Engineer: The target is RidA, an enamine deaminase from Actinomycetes: MYLAGQCPVAADGSVAEGVLPQVDQVVANTAAALEFAGAEPADVVRTVVYVVTADRAVLSEVWDRLTGSEIGEAFTSASTLVGVAQLGFEGQLVELDVTAALD
The starting antibody Fv, numbered sequentially along each chain, is: VH: EVQLVESGGGLVQPGGSLRLSCAASGFTLSEYRMHWVRQAPGKGLEWVGAIYLLVDRTNYADSVKGRFTISADTSKNTAYLQMNSLRAEDTAVYYCARYNKYRRGGALDYWGQGTLVTVSS VL: DIQMTQSPSSLSASVGDRVTITCRASQVIRNSLAWYQQKPGKAPKLLIYAADTLESGVPSRFSGSGSGTDFTLTISSLQPEDFATYYCQQKRGSRLTFGQGTKVEIK

Computed backbone of the complex, before any changes:
């Protein structure tokens, strides 16, 4: 099962300012998407983490926040963490692709 | 310091309604998943429900679904539990608790002191 | 729903004893298990999350283990302040389920 790219968009359509608040929103959105699909973070077999940054310190901050979060078990799977020039939404600094194995 | 304070408990007749409040301090309530857990006198803990404002979702235990509603007022940093159609088996101490999003698998890291609801004729 | 069954319902032990409490899930769970301590008249306190990870400030005599359906809380050397009721709790999605509790009494 492939989840659509998890963007840091809140239920009201807003995007929080700052990369770490956006990570928190992506975590919440991902947790909700997994729950809707009947999956848990431990069912995740692949992640790709996109961050708008040229700074490896920002990549490390994002990684630490994700891996320490309520969905942190998802990142014990095959994972990619990459800095990119831009993402699709205005003000968007982070996005998460998730692949889960359903039984 | 993180604190949660429940209020609004009391004596109510069967079929009645009551609204509990959970005032949070030391953190922004809308950033965390907030849970209600109850404990009948001399009994164990029973999950009641949760609210997660970041995704605008609520979830309820089957025993209370349709009768209880969880909400929040972010301007007051306060969560609420609206209890309708109360039954004797709803008699309990009601706790609010914070779900720590910075723990793998999640856990309830801070709890309020609880507020007693008694449903009796 | 997942049922959580704790064993024993109560136990008596002496200061210094090794105490073991078990929690069994009705279905396989993936380490989304927490342990709480509750003293009379007080709110529960988090001890362990993710089955085996000690919460900050909790004494190292507490440990958790297990996976799948069988989980264990161990107190390696019981202290007078450990007299309490202990609860396991699982999470699936947004839903939580608690075990019925284990009361630890000191002889």
């Amino acid at each position: 099962m492939y989840l659509a790219g998890q963007c840091p968009v809140a239920a009201d359509g807003s995007v929080a300012e700052g990369v770490l608040p956006q990570v928190d929103q992506v975590v919440a959105n991902t947790a909700a998407a997994l729950e809707f699909a009947g999956a848990e973070p431990a069912d995740v077999v692949r992640t790709v983490v996109y961050v708008v940054t040229a700074d490896r310190a920002v990549l490390s901050e994002v990684w630490d926040r994700l891996t320490g979060s309520e969905i942190g078990e998802a990142f014990t799977s095959a994972s990619t963490l990459v800095g990119v020039a831009q993402l699709g939404f205005e003000g968007q600094l982070v996005e998460l692709d998730v692949t889960a194995a359903l039984d | 310091e993180v604190q949660l304070v429940e209020s609004g408990g009391g004596l109510v007749q069967p079929g009645g309604s009551l609204r509990l409040s959970c005032a949070a301090s030391g953190f922004t309530l809308s950033e965390y998943r907030m849970h209600w857990v109850r404990q009948a006198p001399g009994k164990g803990l029973e999950w009641v429900g949760a609210i997660y404002l970041l995704v605008d979702r609520t979830n309820y235990a089957d025993s209370v679904k349709g009768r209880f509603t969880i909400s929040a007022d972010t301007s007051k940093n306060t969560a609420y539990l609206q209890m309708n159609s109360l039954r004797a088996e709803d008699t309990a101490v009601y706790y609010c608790a914070r779900y720590n999003k910075y723990r793998r698998g999640g856990a309830l890291d801070y709890w309020g002191q609880g507020t007693l609801v008694t449903v009796s004729s | 729903d997942i049922q959580m069954t704790q064993s024993p319902s109560s136990l008596s032990a002496s200061v210094g004893d090794r105490v073991t409490i078990t929690c069994r899930a009705s279905q396989v769970i993936r380490n989304s298990l927490a342990w709480y301590q509750q003293k009379p008249g007080k709110a529960p306190k988090l001890l362990i999350y993710a089955a085996d990870t000690l919460e900050s400030g909790v004494p190292s005599r507490f440990s958790g283990s297990g996976s799948g359906t069988d989980f264990t809380l161990t107190i390696s050397s019981l202290q007078p302040e450990d007299f309490a009721t202990y609860y396991c709790q699982q999470k699936r999605g947004s839903r939580l389920t608690f075990g019925q509790g284990t009361k630890v009494e000191i002889k």
How does it sit?

Analyst: All structures and binding effects here are computed estimates, untested by experiment. Heavy-chain CDR-H2 lies along the target helix bearing Q25, A28 and A32. CDR-H3 reaches target D24 and the E70 loop, where heavy-chain R33 forms a salt bridge. The light chain meets target E35, E40, A42 and D43.

Engineer: The first step is light-chain R30H, in CDR-L1. The arginine rests on target A42 and pairs with D43. Does the variant retain, exceed or fall short of the starting binding?

Analyst: It is predicted to exceed it and becomes the baseline. Histidine keeps the A42 contact but loses the salt bridge, so the contacts don't explain the gain.

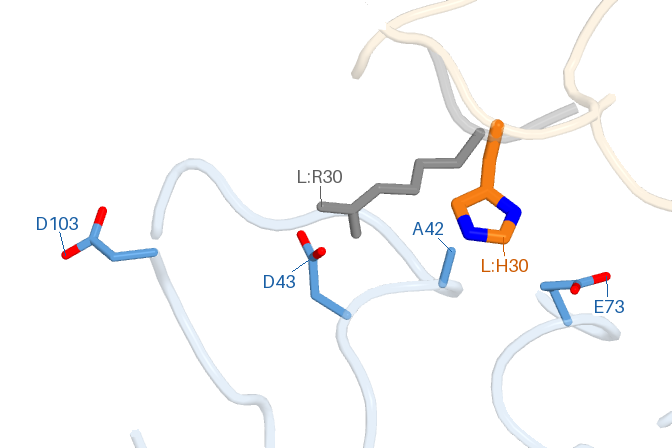
Light-chain R30H near target A42 and D43, with the old side chain gray, the new one orange and target residues blue. Throughout, dashed lines are the polar contacts of just the one model drawn; only those that persist from model to model count as bonds in the text.

Engineer: Next is heavy-chain Y99N/K101P, in CDR-H3. Y99 lies against target E70, while K101 pairs with D24 and bonds backbone to backbone with E70. Stronger binder, weaker binder or no change?

Analyst: Stronger, by prediction, and both carry forward. N99 only grazes E70, but P101 keeps the backbone bond and packs there, and heavy-chain R103 adds another backbone bond to E70. Proline may brace the loop enough to offset the lost D24 salt bridge, though neither mutation is isolated.

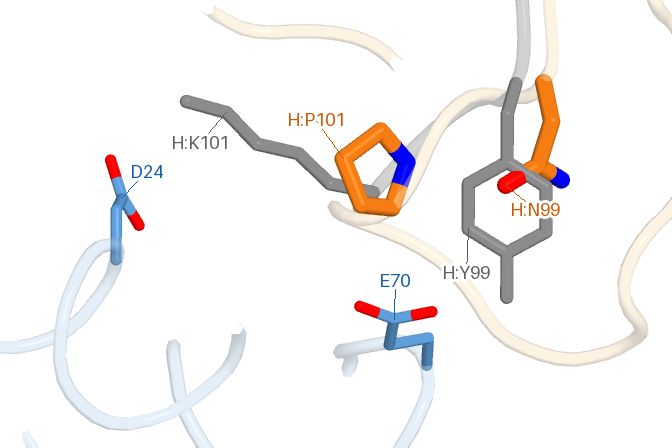
Heavy-chain Y99N/K101P with target D24 and E70.

Engineer: In heavy-chain L54F/R104Y, the leucine contacts target Q25 and A28, and the arginine bonds to T67's backbone and touches G72. A help, a hindrance or neither?

Analyst: A large predicted hindrance, with no reliable pose. The rings may crowd these sites, and tyrosine lacks arginine's multiple hydrogen-bond donors.

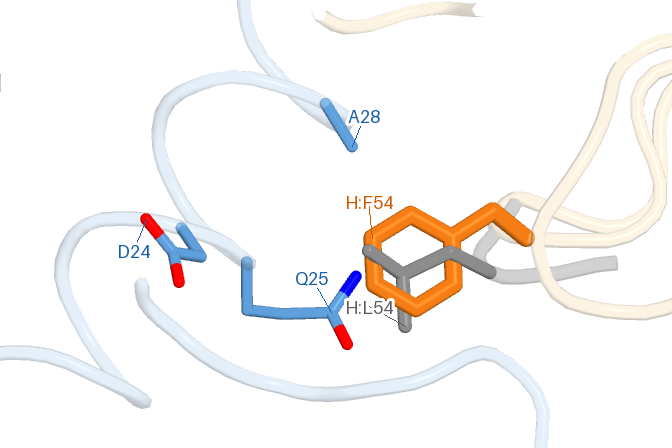
Heavy-chain L54F near target D24, Q25 and A28.

Engineer: Take heavy-chain L54T with light-chain L33F/G93L/L96W. L54 sits on target Q25 and A28, G93 bonds to E40 through backbone, and the others make no lasting contact. Should it bind worse than the baseline?

Analyst: No, it is expected to bind better, and all four stay. T54 gains a side-chain hydrogen bond to target Q25 and a backbone bond with A11. L93 keeps the E40 bond and covers G38, A39 and E40, a surface glycine has no side chain to reach. F33 and W96 remain off the target. Either new set of contacts could contribute.

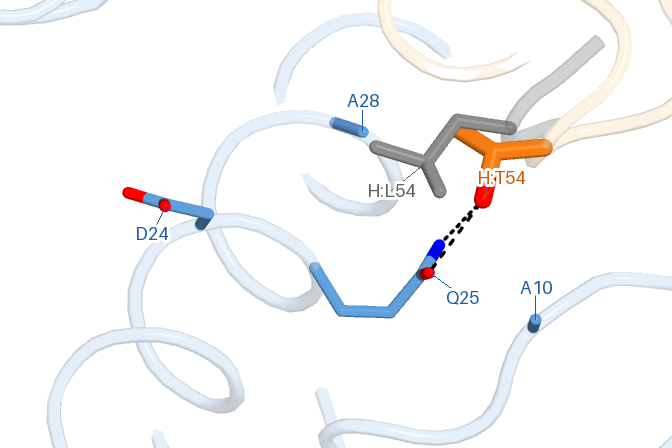
Heavy-chain L54T near target A10, Q25 and A28.

Engineer: Heavy-chain L53 skims target A11, and light-chain H30 rests on A42. Does heavy-chain L53P with light-chain H30R raise binding?

Analyst: It doesn't; predicted binding is about flat, so the baseline stays. Both replacements make the same contacts as before, suggesting some tolerance here.

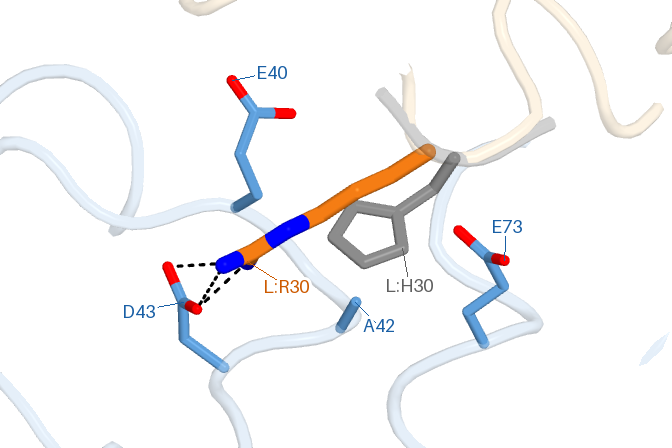
Light-chain H30R near target A42 and D43.

Engineer: Now heavy-chain V55T with light-chain S94L. The valine packs against target A28, N29 and A32, and the serine hydrogen-bonds to E35. How does it compare with the baseline?

Analyst: It falls far short in the prediction, without a dependable pose. Threonine brings a hydroxyl to a largely nonpolar patch, and leucine removes one beside a carboxylate. Either could be costly.

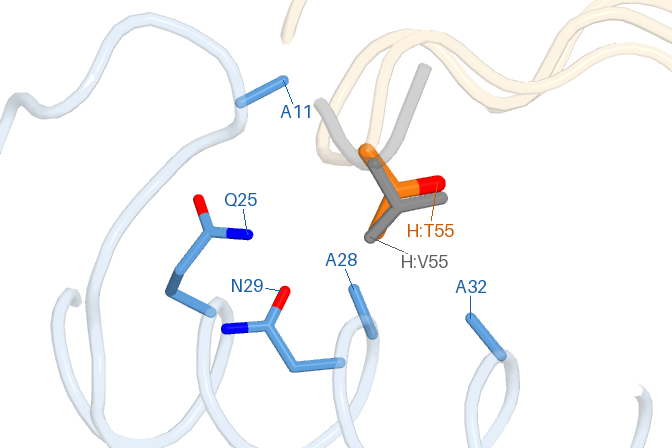
Heavy-chain V55T near target A28, N29 and A32.

Engineer: Consider heavy-chain T54L/P101K with light-chain L93G/W96L. T54 holds target A11 and Q25, P101 holds E70, L93 covers G38 to E40, and W96 has no steady partner. Stronger, weaker or unchanged?

Analyst: Much weaker, as modelled. K101 regains the D24 salt bridge, but the A11 bond, the packing by L93, and the E70 backbone bonds from positions 101 and 103 disappear. One ion pair apparently cannot replace that close fit.

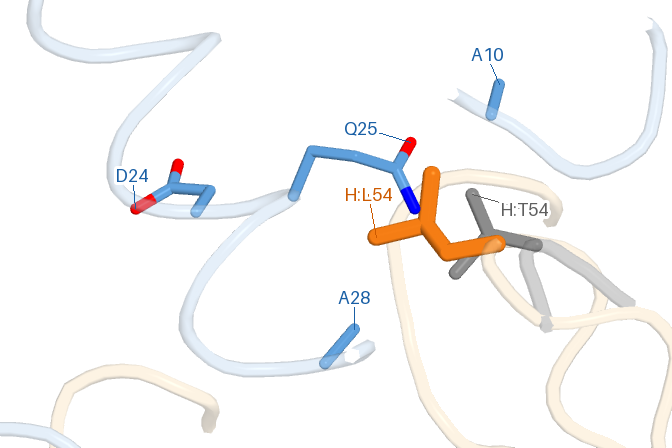
Heavy-chain T54L near target D24, Q25 and A28.

Engineer: Then comes heavy-chain R33L/R57K with light-chain H30Y/L93G. R33 pairs with target E70, R57 brushes A32 and F36, H30 meets A42, and L93 covers G38 to E40. What is your verdict?

Analyst: A major hindrance, by prediction, and no convincing pose emerges. Losing the E70 salt bridge and the leucine's packing are plausible causes.

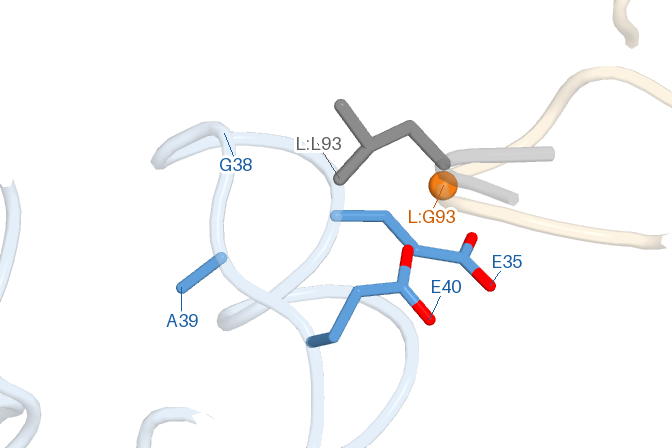
Light-chain L93G laid onto the baseline pose, near target G38, A39 and E40.

Engineer: What about heavy-chain P101H/R104N with light-chain N31H/S94K? P101 contacts target E70, R104 engages T67, G68 and G72, N31 touches E73, and S94 bonds to E35. Should binding be worse?

Analyst: Yes, it is predicted to be far worse, with the placement uncertain. CDR-H3 may need proline's rigidity and arginine's reach, though the light-chain mutations could also matter.

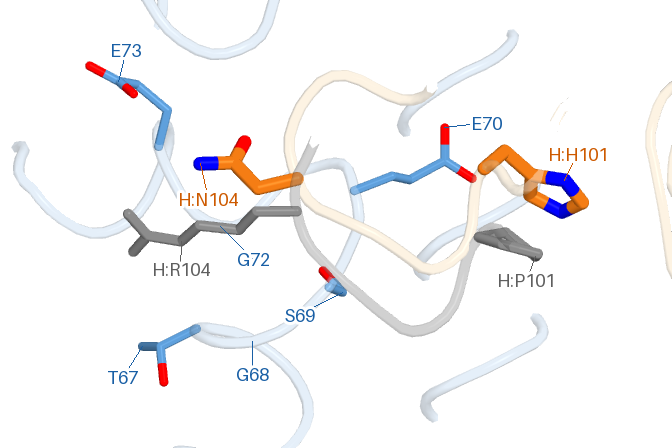
Heavy-chain P101H/R104N near target T67, G68, E70 and G72.

Engineer: Another step combines heavy-chain R33A/P101V/R103H with light-chain K91F. The three heavy-chain residues all engage target E70, and K91 has no regular contact. Does binding rise?

Analyst: It doesn't; modelled binding drops sharply, leaving no trustworthy pose. Disturbing three partners of E70 at once probably undermines that anchor.

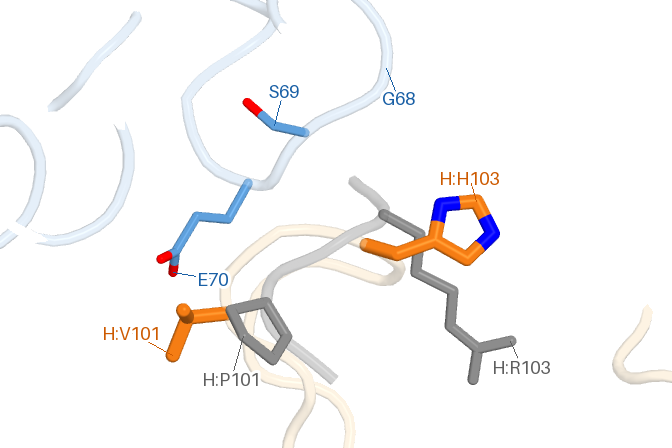
Heavy-chain P101V/R103H laid onto the baseline pose, near target G68, S69 and E70.

Engineer: Heavy-chain R33H/L53I replaces the arginine paired with target E70 and the leucine skimming A11. Does it retain, exceed or fall short of baseline binding?

Analyst: It is computed to fall far short and finds no credible pose. Position 53 tolerates proline, so suspicion falls on histidine, which is shorter than arginine and mostly uncharged.

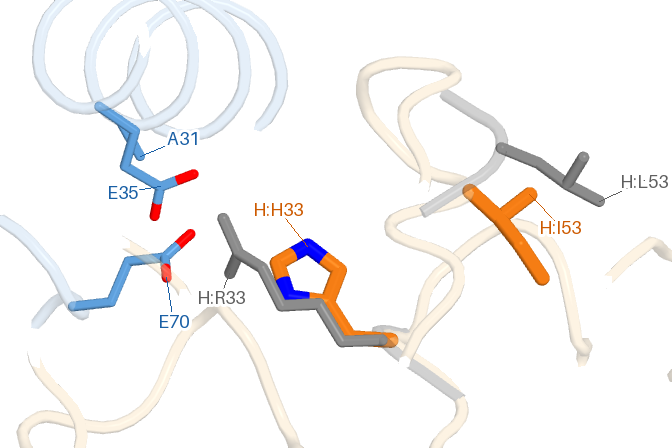
Heavy-chain R33H/L53I laid onto the baseline pose, near target A31, E35 and E70.

Engineer: Now heavy-chain T54A/R57F/P101L with light-chain N31R. T54 bonds to target A11 and Q25, R57 brushes A32 and F36, P101 sits on E70, and N31 on E73. Stronger, weaker or the same?

Analyst: Much weaker, by prediction. F57 picks up target E35, but A54 keeps only a backbone bond to Q25, and light-chain R31 leaves E73. Heavy-chain R103 and R104 lose their backbone pairing with E70 and G68, suggesting CDR-H3 shifts.

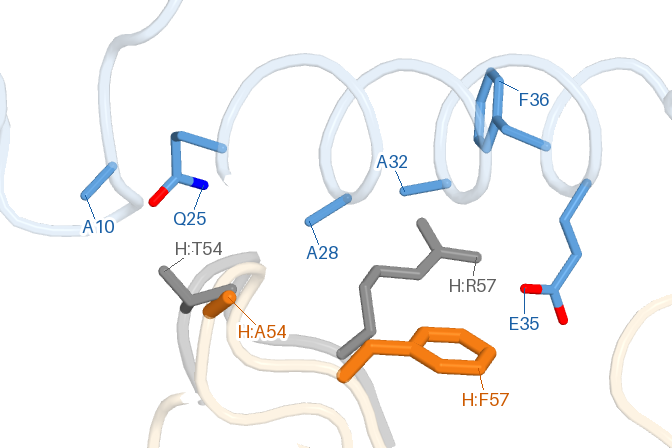
Heavy-chain T54A/R57F near target Q25, A32 and E35.

Engineer: Next, heavy-chain E31S/L53P with light-chain H30R/R95L. L53 skims target A11 and H30 meets A42, while E31 and R95 have no stable contact. Help, hindrance or neither?

Analyst: A predicted help, and all four enter the baseline. No contact is gained, and light-chain S94 even loses its hydrogen bond to target E35. Since L53P/H30R alone is neutral, E31S, R95L or both probably matter. Removing a glutamate may ease repulsion from this acidic surface, but the contacts don't show why.

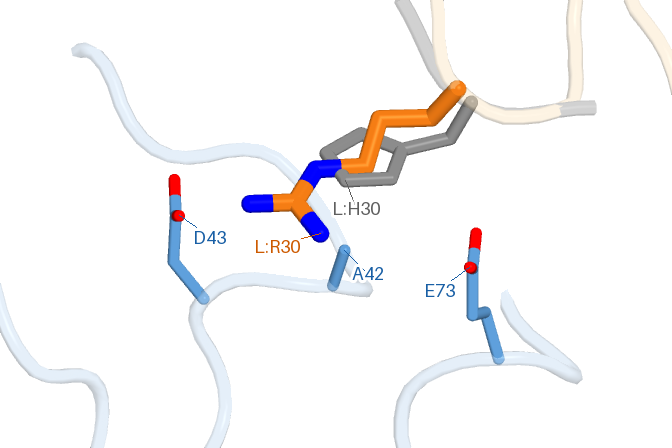
Light-chain H30R near target A42, D43 and E73.

Engineer: Light-chain T53N changes a CDR-L2 residue that doesn't steadily touch the target. Should it bind worse?

Analyst: No, it is expected to bind about the same, and it isn't kept. N53 also stays clear. Light-chain R30 regains its salt bridge to target D43, with no evident benefit.

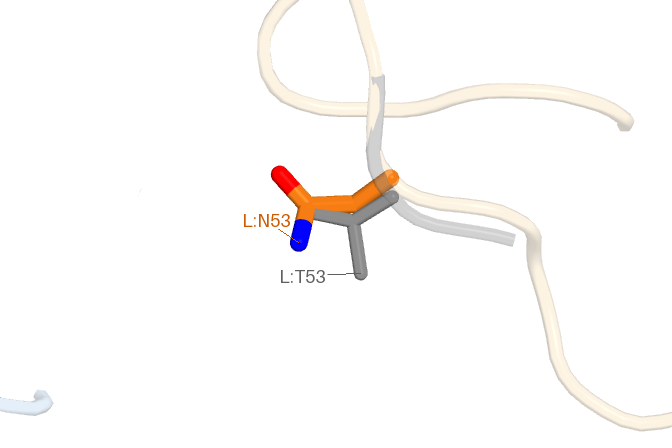
Light-chain T53N, with no target residue close enough to draw.

Engineer: Take heavy-chain T54L/N99Y/P101K with light-chain F33L. T54 bonds to target A11 and Q25, N99 grazes E70, P101 packs on it, and F33 is off the interface. Does this raise binding?

Analyst: It doesn't; it greatly lowers predicted binding. Y99 hydrogen-bonds to target E70 and K101 pairs with D24, yet the A11 bond goes, along with the backbone pairing of heavy-chain R103 and R104. Added side-chain bonds again seem a poor trade for backbone fit.

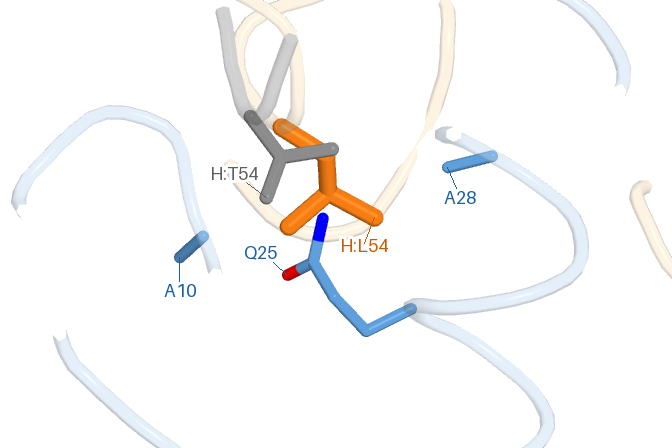
Heavy-chain T54L near target A10, Q25 and A28.

Engineer: Consider heavy-chain T54L with light-chain N31Y/A51V/L95R. T54 holds target A11 and Q25, N31 just reaches E73, and the others lack steady contacts. How does it compare with the baseline?

Analyst: It falls far short, as modelled. Y31 packs on target E73, but L54 loses the A11 bond and the side-chain bond to Q25. Heavy-chain R103 and R104 lose their backbone pairing even with P101 present, so proline alone seems unable to secure it.

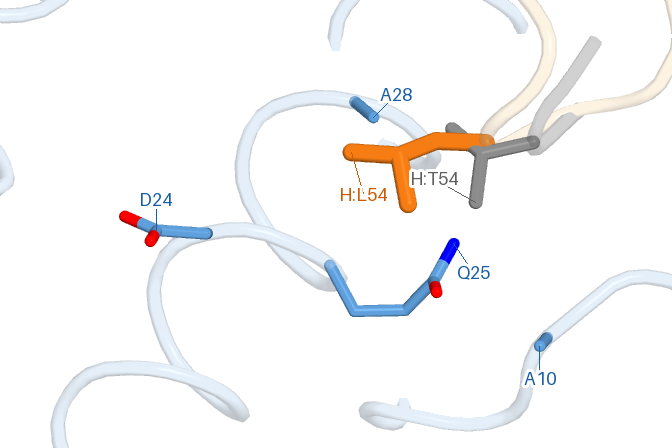
Heavy-chain T54L beside target A10, D24, Q25 and A28.

Engineer: Which design comes out best?

Analyst: The one carrying heavy-chain E31S/L53P/L54T/Y99N/K101P and light-chain L33F/G93L/R95L/L96W. It has a confident modelled interface and is predicted to bind far better than the start: VH: EVQLVESGGGLVQPGGSLRLSCAASGFTLSSYRMHWVRQAPGKGLEWVGAIYPTVDRTNYADSVKGRFTISADTSKNTAYLQMNSLRAEDTAVYYCARNNPYRRGGALDYWGQGTLVTVSS VL: DIQMTQSPSSLSASVGDRVTITCRASQVIRNSFAWYQQKPGKAPKLLIYAADTLESGVPSRFSGSGSGTDFTLTISSLQPEDFATYYCQQKRLSLWTFGQGTKVEIK

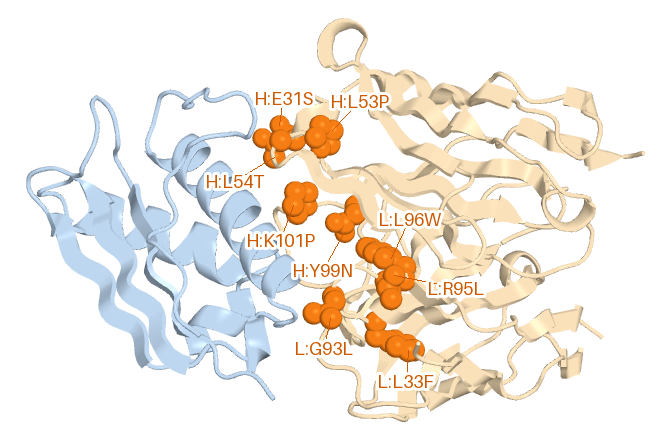
The final complex, with the target pale blue, the binder pale orange and side chains differing from the start as orange spheres.

Engineer: What does this target want from a binder?

Analyst: The predictions favor a close grip on the target's E70 loop: heavy-chain R33 for the salt bridge, P101 and R103 for backbone bonds, and R104 reaching T67, G68 and G72. They favor small, polar heavy-chain T54 at target A11 and Q25, and nonpolar V55 against A28 and A32. In the light chain, they favor L93 over target G38 to E40 and small S94 beside E35, while position 30 accepts histidine or arginine.

They disfavor replacing heavy-chain R33, putting leucine or phenylalanine at heavy-chain 54, and giving up backbone fit for a salt bridge to target D24. Most of these preferences rest on combined mutations, so each residue's share remains an inference.